Designing a minibinder for tubulin-specific chaperone A

How does a small protein hold on to a helical surface where lysines and arginines surround exposed isoleucines? Charged groups are costly to take out of water, while hydrocarbon side chains favor burial, and this site on tubulin-specific chaperone A, from Agaricomycetes incertae sedis, presents both side by side.

The target sequence is: MSEDNKVQAQLKRQLKIKTGIVQRYLKELALYKNETEDMQRKVDKLLADGVEGWDLKNARNMLEESKKMVPDTQGRLEKAVAELRDVTIQAKLDTGMHESEEYLKADEALEEAHL

The starting binder, 76 residues long, is: SKDEEIRQLVEDMIEILEHGPGEERSAIRRLKKIVESGEYDPKEIEKIMREAIEENPDVREDLEEVLEEFLEVASQ

The predicted pose of the binder on its target:
Amino acid sequence: MSEDNKVQAQLKRQLKIKTGIVQRYLKELALYKNETEDMQRKVDKLLADGVEGWDLKNARNMLEESKKMVPDTQGRLEKAVAELRDVTIQAKLDTGMHESEEYLKADEALEEAHL
Amino acid sequence: SKDEEIRQLVEDMIEILEHGPGEERSAIRRLKKIVESGEYDPKEIEKIMREAIEENPDVREDLEEVLEEFLEVASQ
């Protein structure tokens, strides 16, 4: 009984933490994609206005950096999803926690991530 | 065991920090050193965590929950 309570507490904590990590990377991925779109529009406007030199070079550098953040964040999301999925499998099989609030939130985050 | 619970709680602290904004490197390094030593001084861990919370308000709630649980277990 005490051992079962400790296992459930540990899994509940892991579900909460890993769900939060997945949700954070999902939010960051969306933000970086939006930032990349904004920076692309800025570069396109500078080119259309005939702007050259440092302003254009700086905007292109910012765009390129923003573009790198998207696949980087996607990779981190994929790893976080795999880790969360492993915990949900353990929680469902070992403790029957598949109706708990923590499990349902984790499952929702995994569905949003589509991985 | 109490020692295993404490280790797991400190590892959870590290996980929150590693995936948080800013990647609080000082707190992570200090907590990892504690895990390697196996000497879990509650006052030192609380100090590290409260400093990290002040520096990273975005993960404050997660860190405070784990810290509260750690202090409860450590007091047993």

All structures and changes in binding described here are computed predictions, unconfirmed by experiment.

Binder helix 1 makes most of the starting interface, running from E5, beside target K6, to H19, beside target I21 and Y25. Helix 4 adds a salt bridge from E69 to target R13. Every mutation is in the binder, and each mutant is built from and compared with the running best, initially the starting design.

What does E5K/D12E/E15L/G20D do?

Result: Predicted binding is greatly reduced. The original E5, D12 and E15 form salt bridges with target K6, R13 and K18, respectively. The mutant cannot be placed reliably, so its contacts are unknown, but reversing one negative charge and removing another plausibly suits this basic surface poorly.

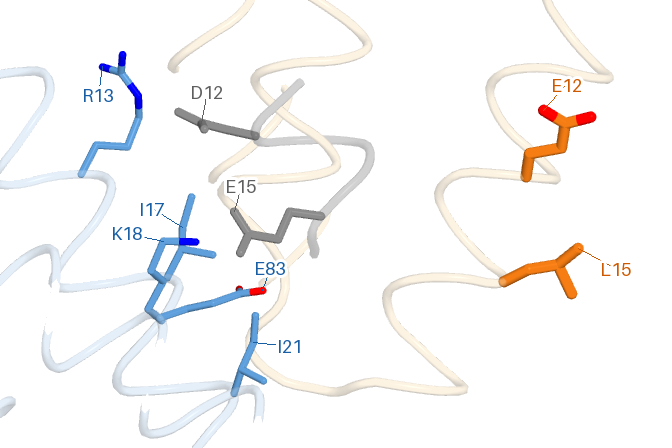
E15L and D12E laid onto the earlier pose near target R13, I17, K18 and I21, with old side chains gray, new ones orange and target residues blue. Throughout, dashed lines are the polar contacts of just the one model drawn; only those that persist from model to model count as bonds in the text.

How does D12S/G20A fare?

Result: Predicted binding is improved, and this mutant becomes the running best. S12 gives up the salt bridge to target R13 and only grazes that residue and target I17. Loop residue A20 makes no lasting contact, and H19 loses its backbone hydrogen bond to target R24, while E65 gains packing against target K16. These contacts do not readily explain the gain.

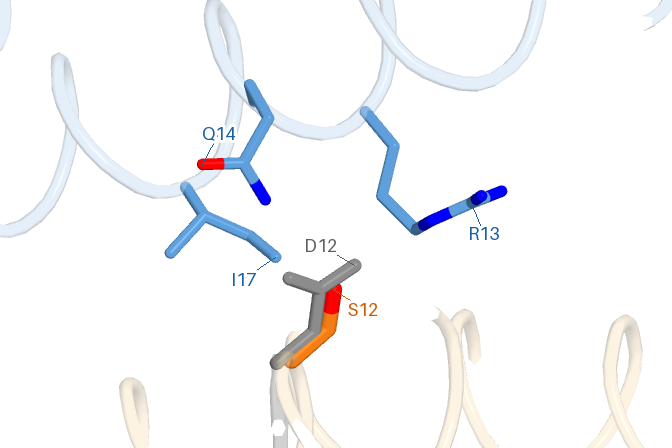
D12S beside target R13, Q14 and I17.

What follows from two aromatic substitutions in helix 1, S12Y/H19F?

Result: This is a much poorer predicted binder, with no dependable bound structure. In the running best, H19 rests against target I21 and hydrogen-bonds to target Y25. Phenylalanine cannot make that bond, and tyrosine may crowd position 12, so either could be responsible.

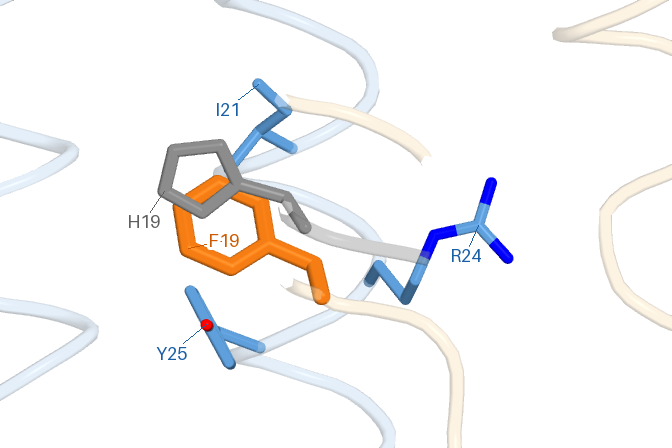
H19F with target I21, R24 and Y25.

What about aromatic rings on helix 4, as in D62W/V66F?

Result: The modelled interaction gets much weaker. W62 trades a salt bridge with target R24 for packing across target I17, G20, I21 and R24, and F66 settles against target R13 and I17. Meanwhile, binder E5 leaves target K6 for target R13. The added packing apparently cannot repay the disturbed charge pairs.

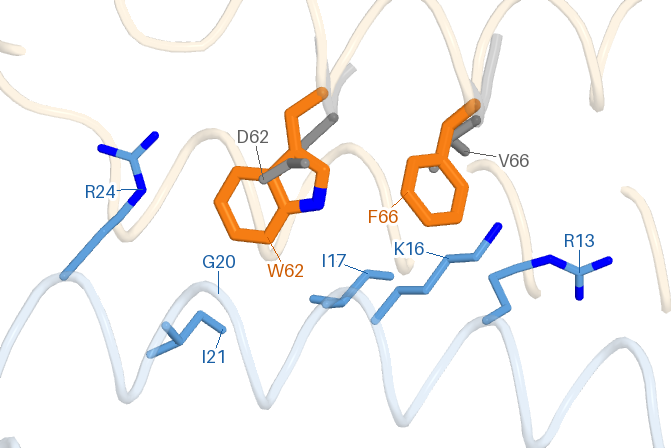
D62W and V66F among target R13, K16, I17, G20, I21 and R24.

How does the binder respond to I16P/E69R?

Result: Predicted binding falls sharply, and the mutant's placement is uncertain. Proline removes the isoleucine lying against target I17 and probably distorts helix 1. Arginine at 69 puts a positive charge where glutamate pairs with target R13.

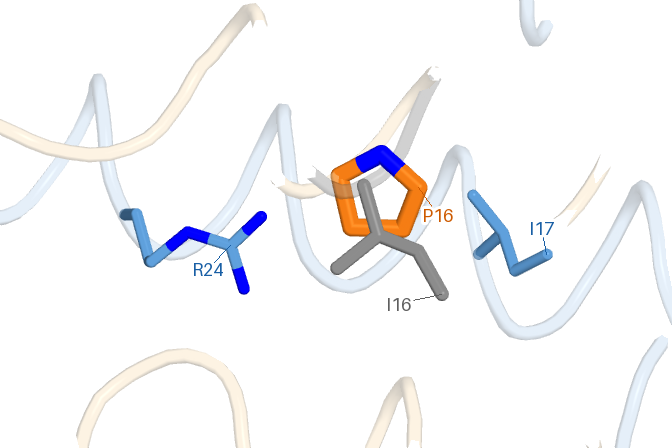
I16P near target I17 and R24.

What is the effect of Q8E/S12A?

Result: The pair is expected to reduce affinity greatly. E8 keeps the packing against target Q10 and adds a hydrogen bond, while A12, like serine, only brushes target R13 and I17. The visible loss is elsewhere, as E5 lets go of target K6. The local changes do not explain so large a drop.

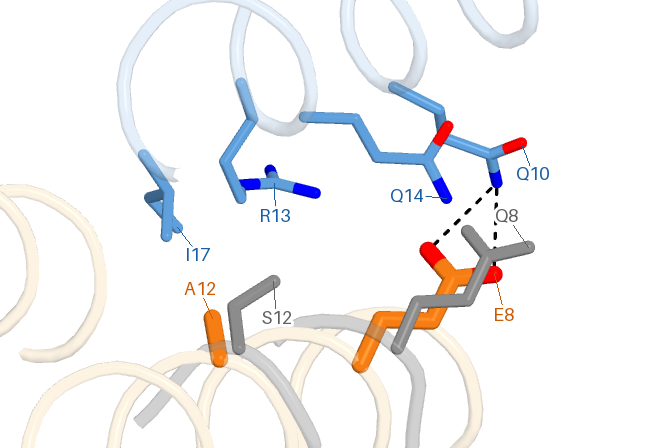
Q8E and S12A with target Q10, R13, Q14 and I17.

What happens with L9I/V66I?

Result: Predicted binding is essentially unchanged, and the running best stays. I9 lies against target R13 as leucine does, and I66 and S12 now pack there too. Closer contact with this arginine seems to offer little by itself.

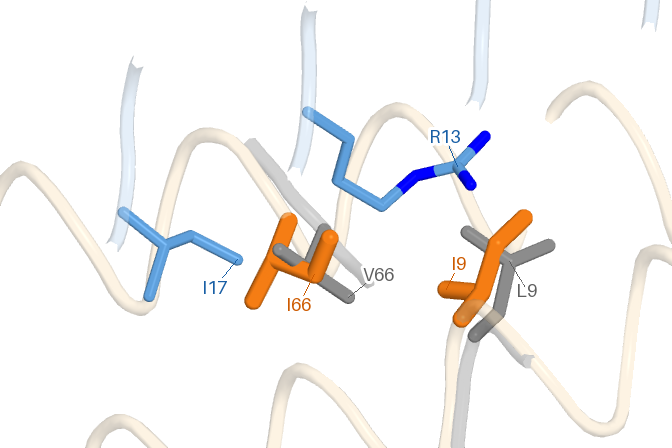
L9I and V66I beside target R13 and I17.

Where does E5Q/E15Q/I16L/E65D lead?

Result: The modelled interaction gets weaker. Q5 still touches target K6 but cannot form a salt bridge, and Q15 keeps target I17 while losing target K18 and I21. L16 still meets target I17, and D65 still pairs with target K16, though without the packing. The two neutralized charges are the likeliest cause.

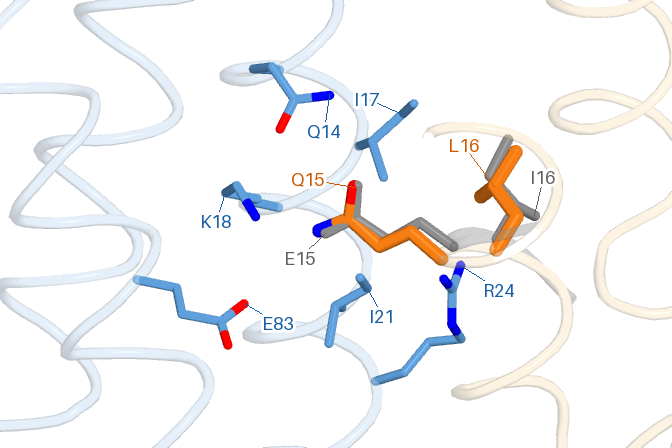
E15Q and I16L near target I17, K18, I21 and E83.

How does L9I/A27L/D58E/E65D compare?

Result: It is a better predicted binder, and all four mutations pass into the running best. I9 and D65 make only light contact with target R13 and K16, respectively, while S12 now nestles against target R13. Neither L27 in helix 2 nor E58 in a loop steadily touches the target. The benefit might lie within the binder's own fold, but the contacts leave it unexplained.

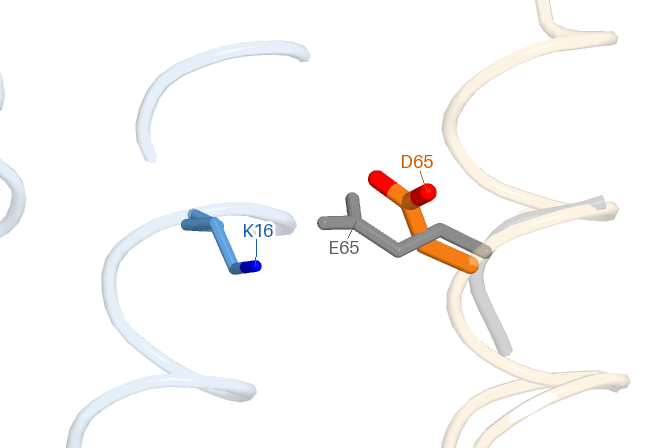
E65D beside target K16.

What comes of E15H/D62S?

Result: Predicted binding is greatly reduced. H15 hydrogen-bonds to target K18, but lacks glutamate's salt bridge and its packing along target I17, K18 and I21. S62 loses the bridge to target R24. Giving up a charge pair on each contacting helix probably accounts for the drop.

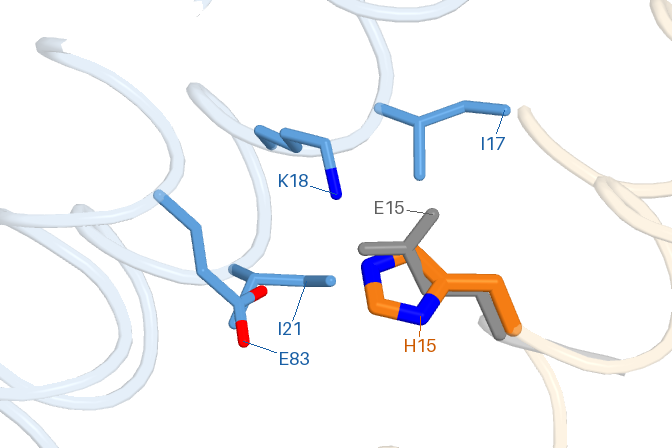
E15H with target I17, K18, I21 and E83.

How does S12V/H19W turn out?

Result: The mutant is a far poorer predicted binder and has no trustworthy placement. Tryptophan may not fit where histidine meets target I21 and Y25. Valine, which branches close to the backbone, may also sit awkwardly against target R13.

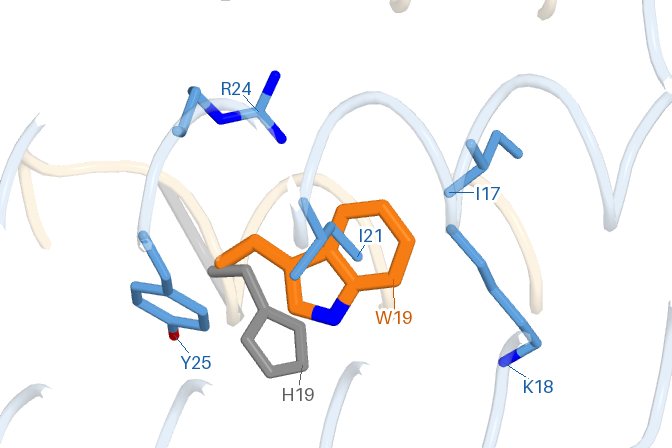
H19W laid onto the earlier pose near target I21, R24 and Y25.

What if two acidic side chains are shortened, in E5D/E69D?

Result: This is expected to reduce affinity. D5 and D69 keep their salt bridges to target K6 and R13 but no longer pack against them, although I9 gains packing with target R13. Glutamate's extra methylene group seems to supply contact that charge alone does not.

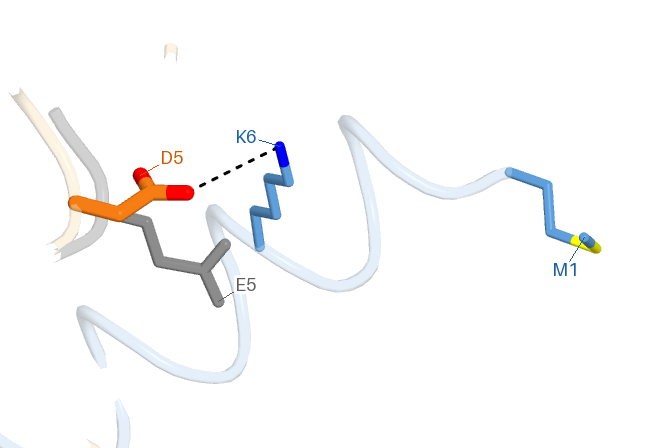
E5D near target M1 and K6.

What does E15G/E69D do?

Result: The modelled interaction becomes far weaker, and the binder sits differently. G15 merely skims target E28, while D69 leaves target R13 to pair with target K16 and R24 and touch target I17. Since E69D keeps its original partner in the preceding mutant, losing the E15 side chain is the likelier cause of the shift.

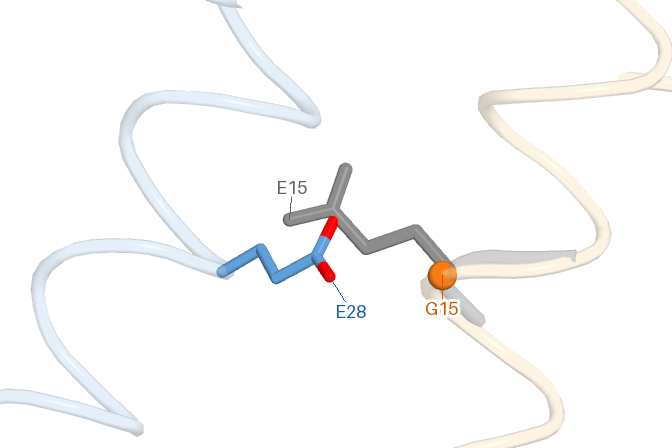
E15G near target E28, with the old binder laid onto the new pose.

How does I16V/E58K/V59P/D65N fare?

Result: Predicted binding drops steeply, leaving no reliable structure to inspect. The mutations shrink the side chain facing target I17, put proline at the loop position touching target R24, and remove two acids while adding a lysine. Packing, backbone shape and charge could all contribute.

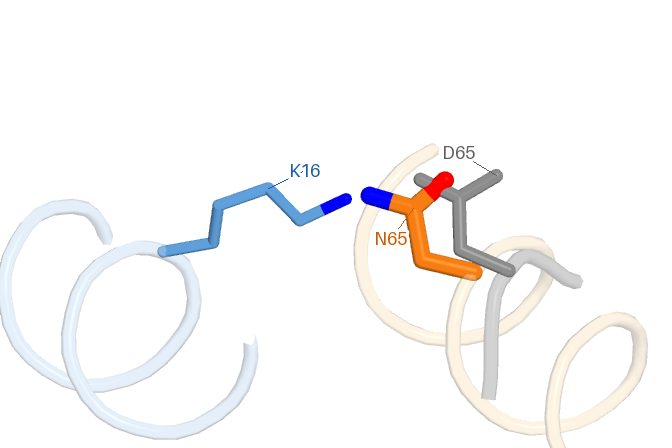
D65N laid onto the earlier pose beside target K16.

What changes with E11Q/S26D?

Result: Predicted binding is about the same, and neither mutation is kept. Position 11 in helix 1 and position 26 in helix 2 have no sustained target contact before or after, which probably explains the tolerance.

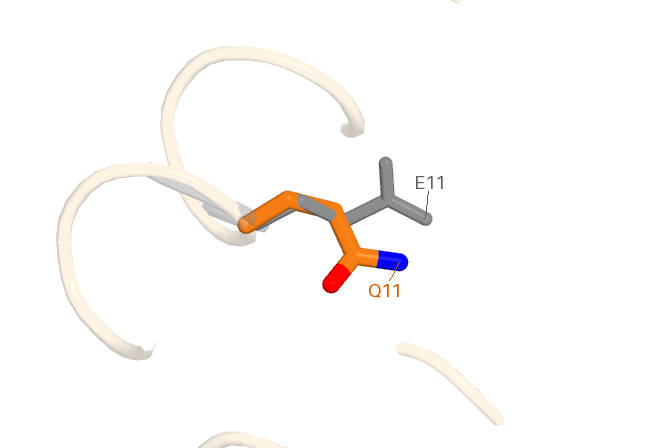
E11Q, with no target residue close enough to draw.

What is the outcome of S12R/E58Q?

Result: Expected affinity is much lower, and the bound arrangement is uncertain. S12 lies against target R13, so arginine there would probably bring both crowding and repulsion. Position 58, which has no steady target contact, is the less likely cause.

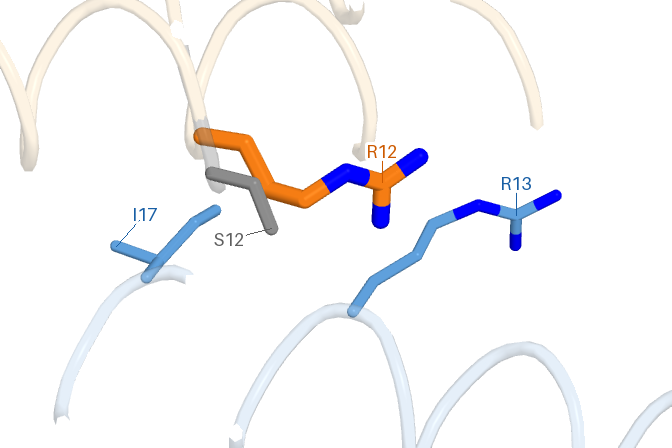
S12R beside target R13 and I17.

How does the binder respond to S1D/E15R?

Result: It becomes a much poorer predicted binder that cannot be positioned with confidence. S1 only grazes target E3, whereas E15 pairs with target K18. Arginine might in principle attract nearby target E83, but the outcome suggests that pairing with the lysine matters more.

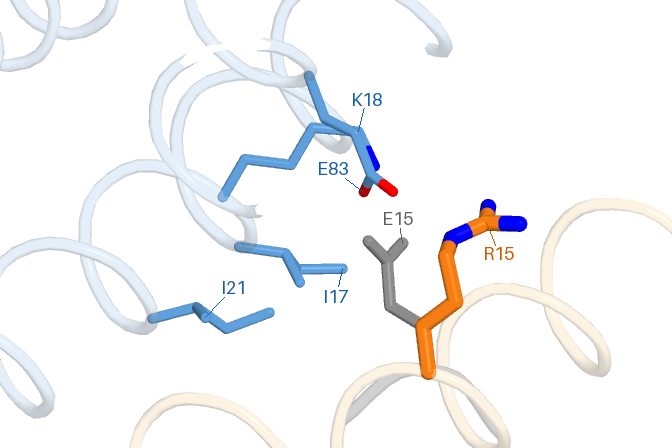
E15R laid onto the earlier pose near target I17, K18, I21 and E83.

The best design overall carries L9I/D12S/G20A/A27L/D58E/E65D. It is a better predicted binder than the start, and its interface is modelled with confidence.

Its sequence is: SKDEEIRQIVESMIEILEHAPGEERSLIRRLKKIVESGEYDPKEIEKIMREAIEENPEVREDLEDVLEEFLEVASQ

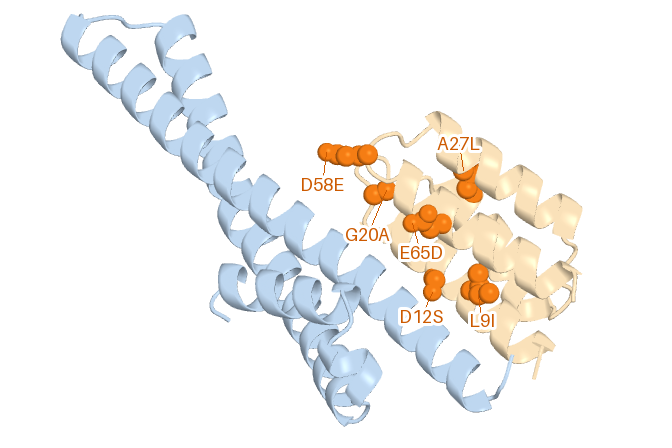
The final complex, with the target pale blue, the binder pale orange and side chains that differ from the start as orange spheres.

For this target, the predictions favor acidic side chains placed to meet its basic ones: binder E5 with target K6, E15 with target K18, D62 with target R24, and E69 with target R13. Glutamate appears to suit positions 5, 15 and 69 because it packs as well as pairs. Around these, the favored binder has polar Q8 against target Q10, hydrophobic I16 and V59 against target I17 and R24, and H19 both touching target I21 and hydrogen-bonding to target Y25. Serine is the best-supported choice at 12, although every change there comes with other mutations.

The predictions argue against removing or reversing the paired charges, putting bulky residues at 12, exchanging H19 for larger rings, or introducing proline at the interface. Extra hydrophobic contact on helix 4 brings no predicted gain in these mutants, and appears to be a poor trade for an existing salt bridge.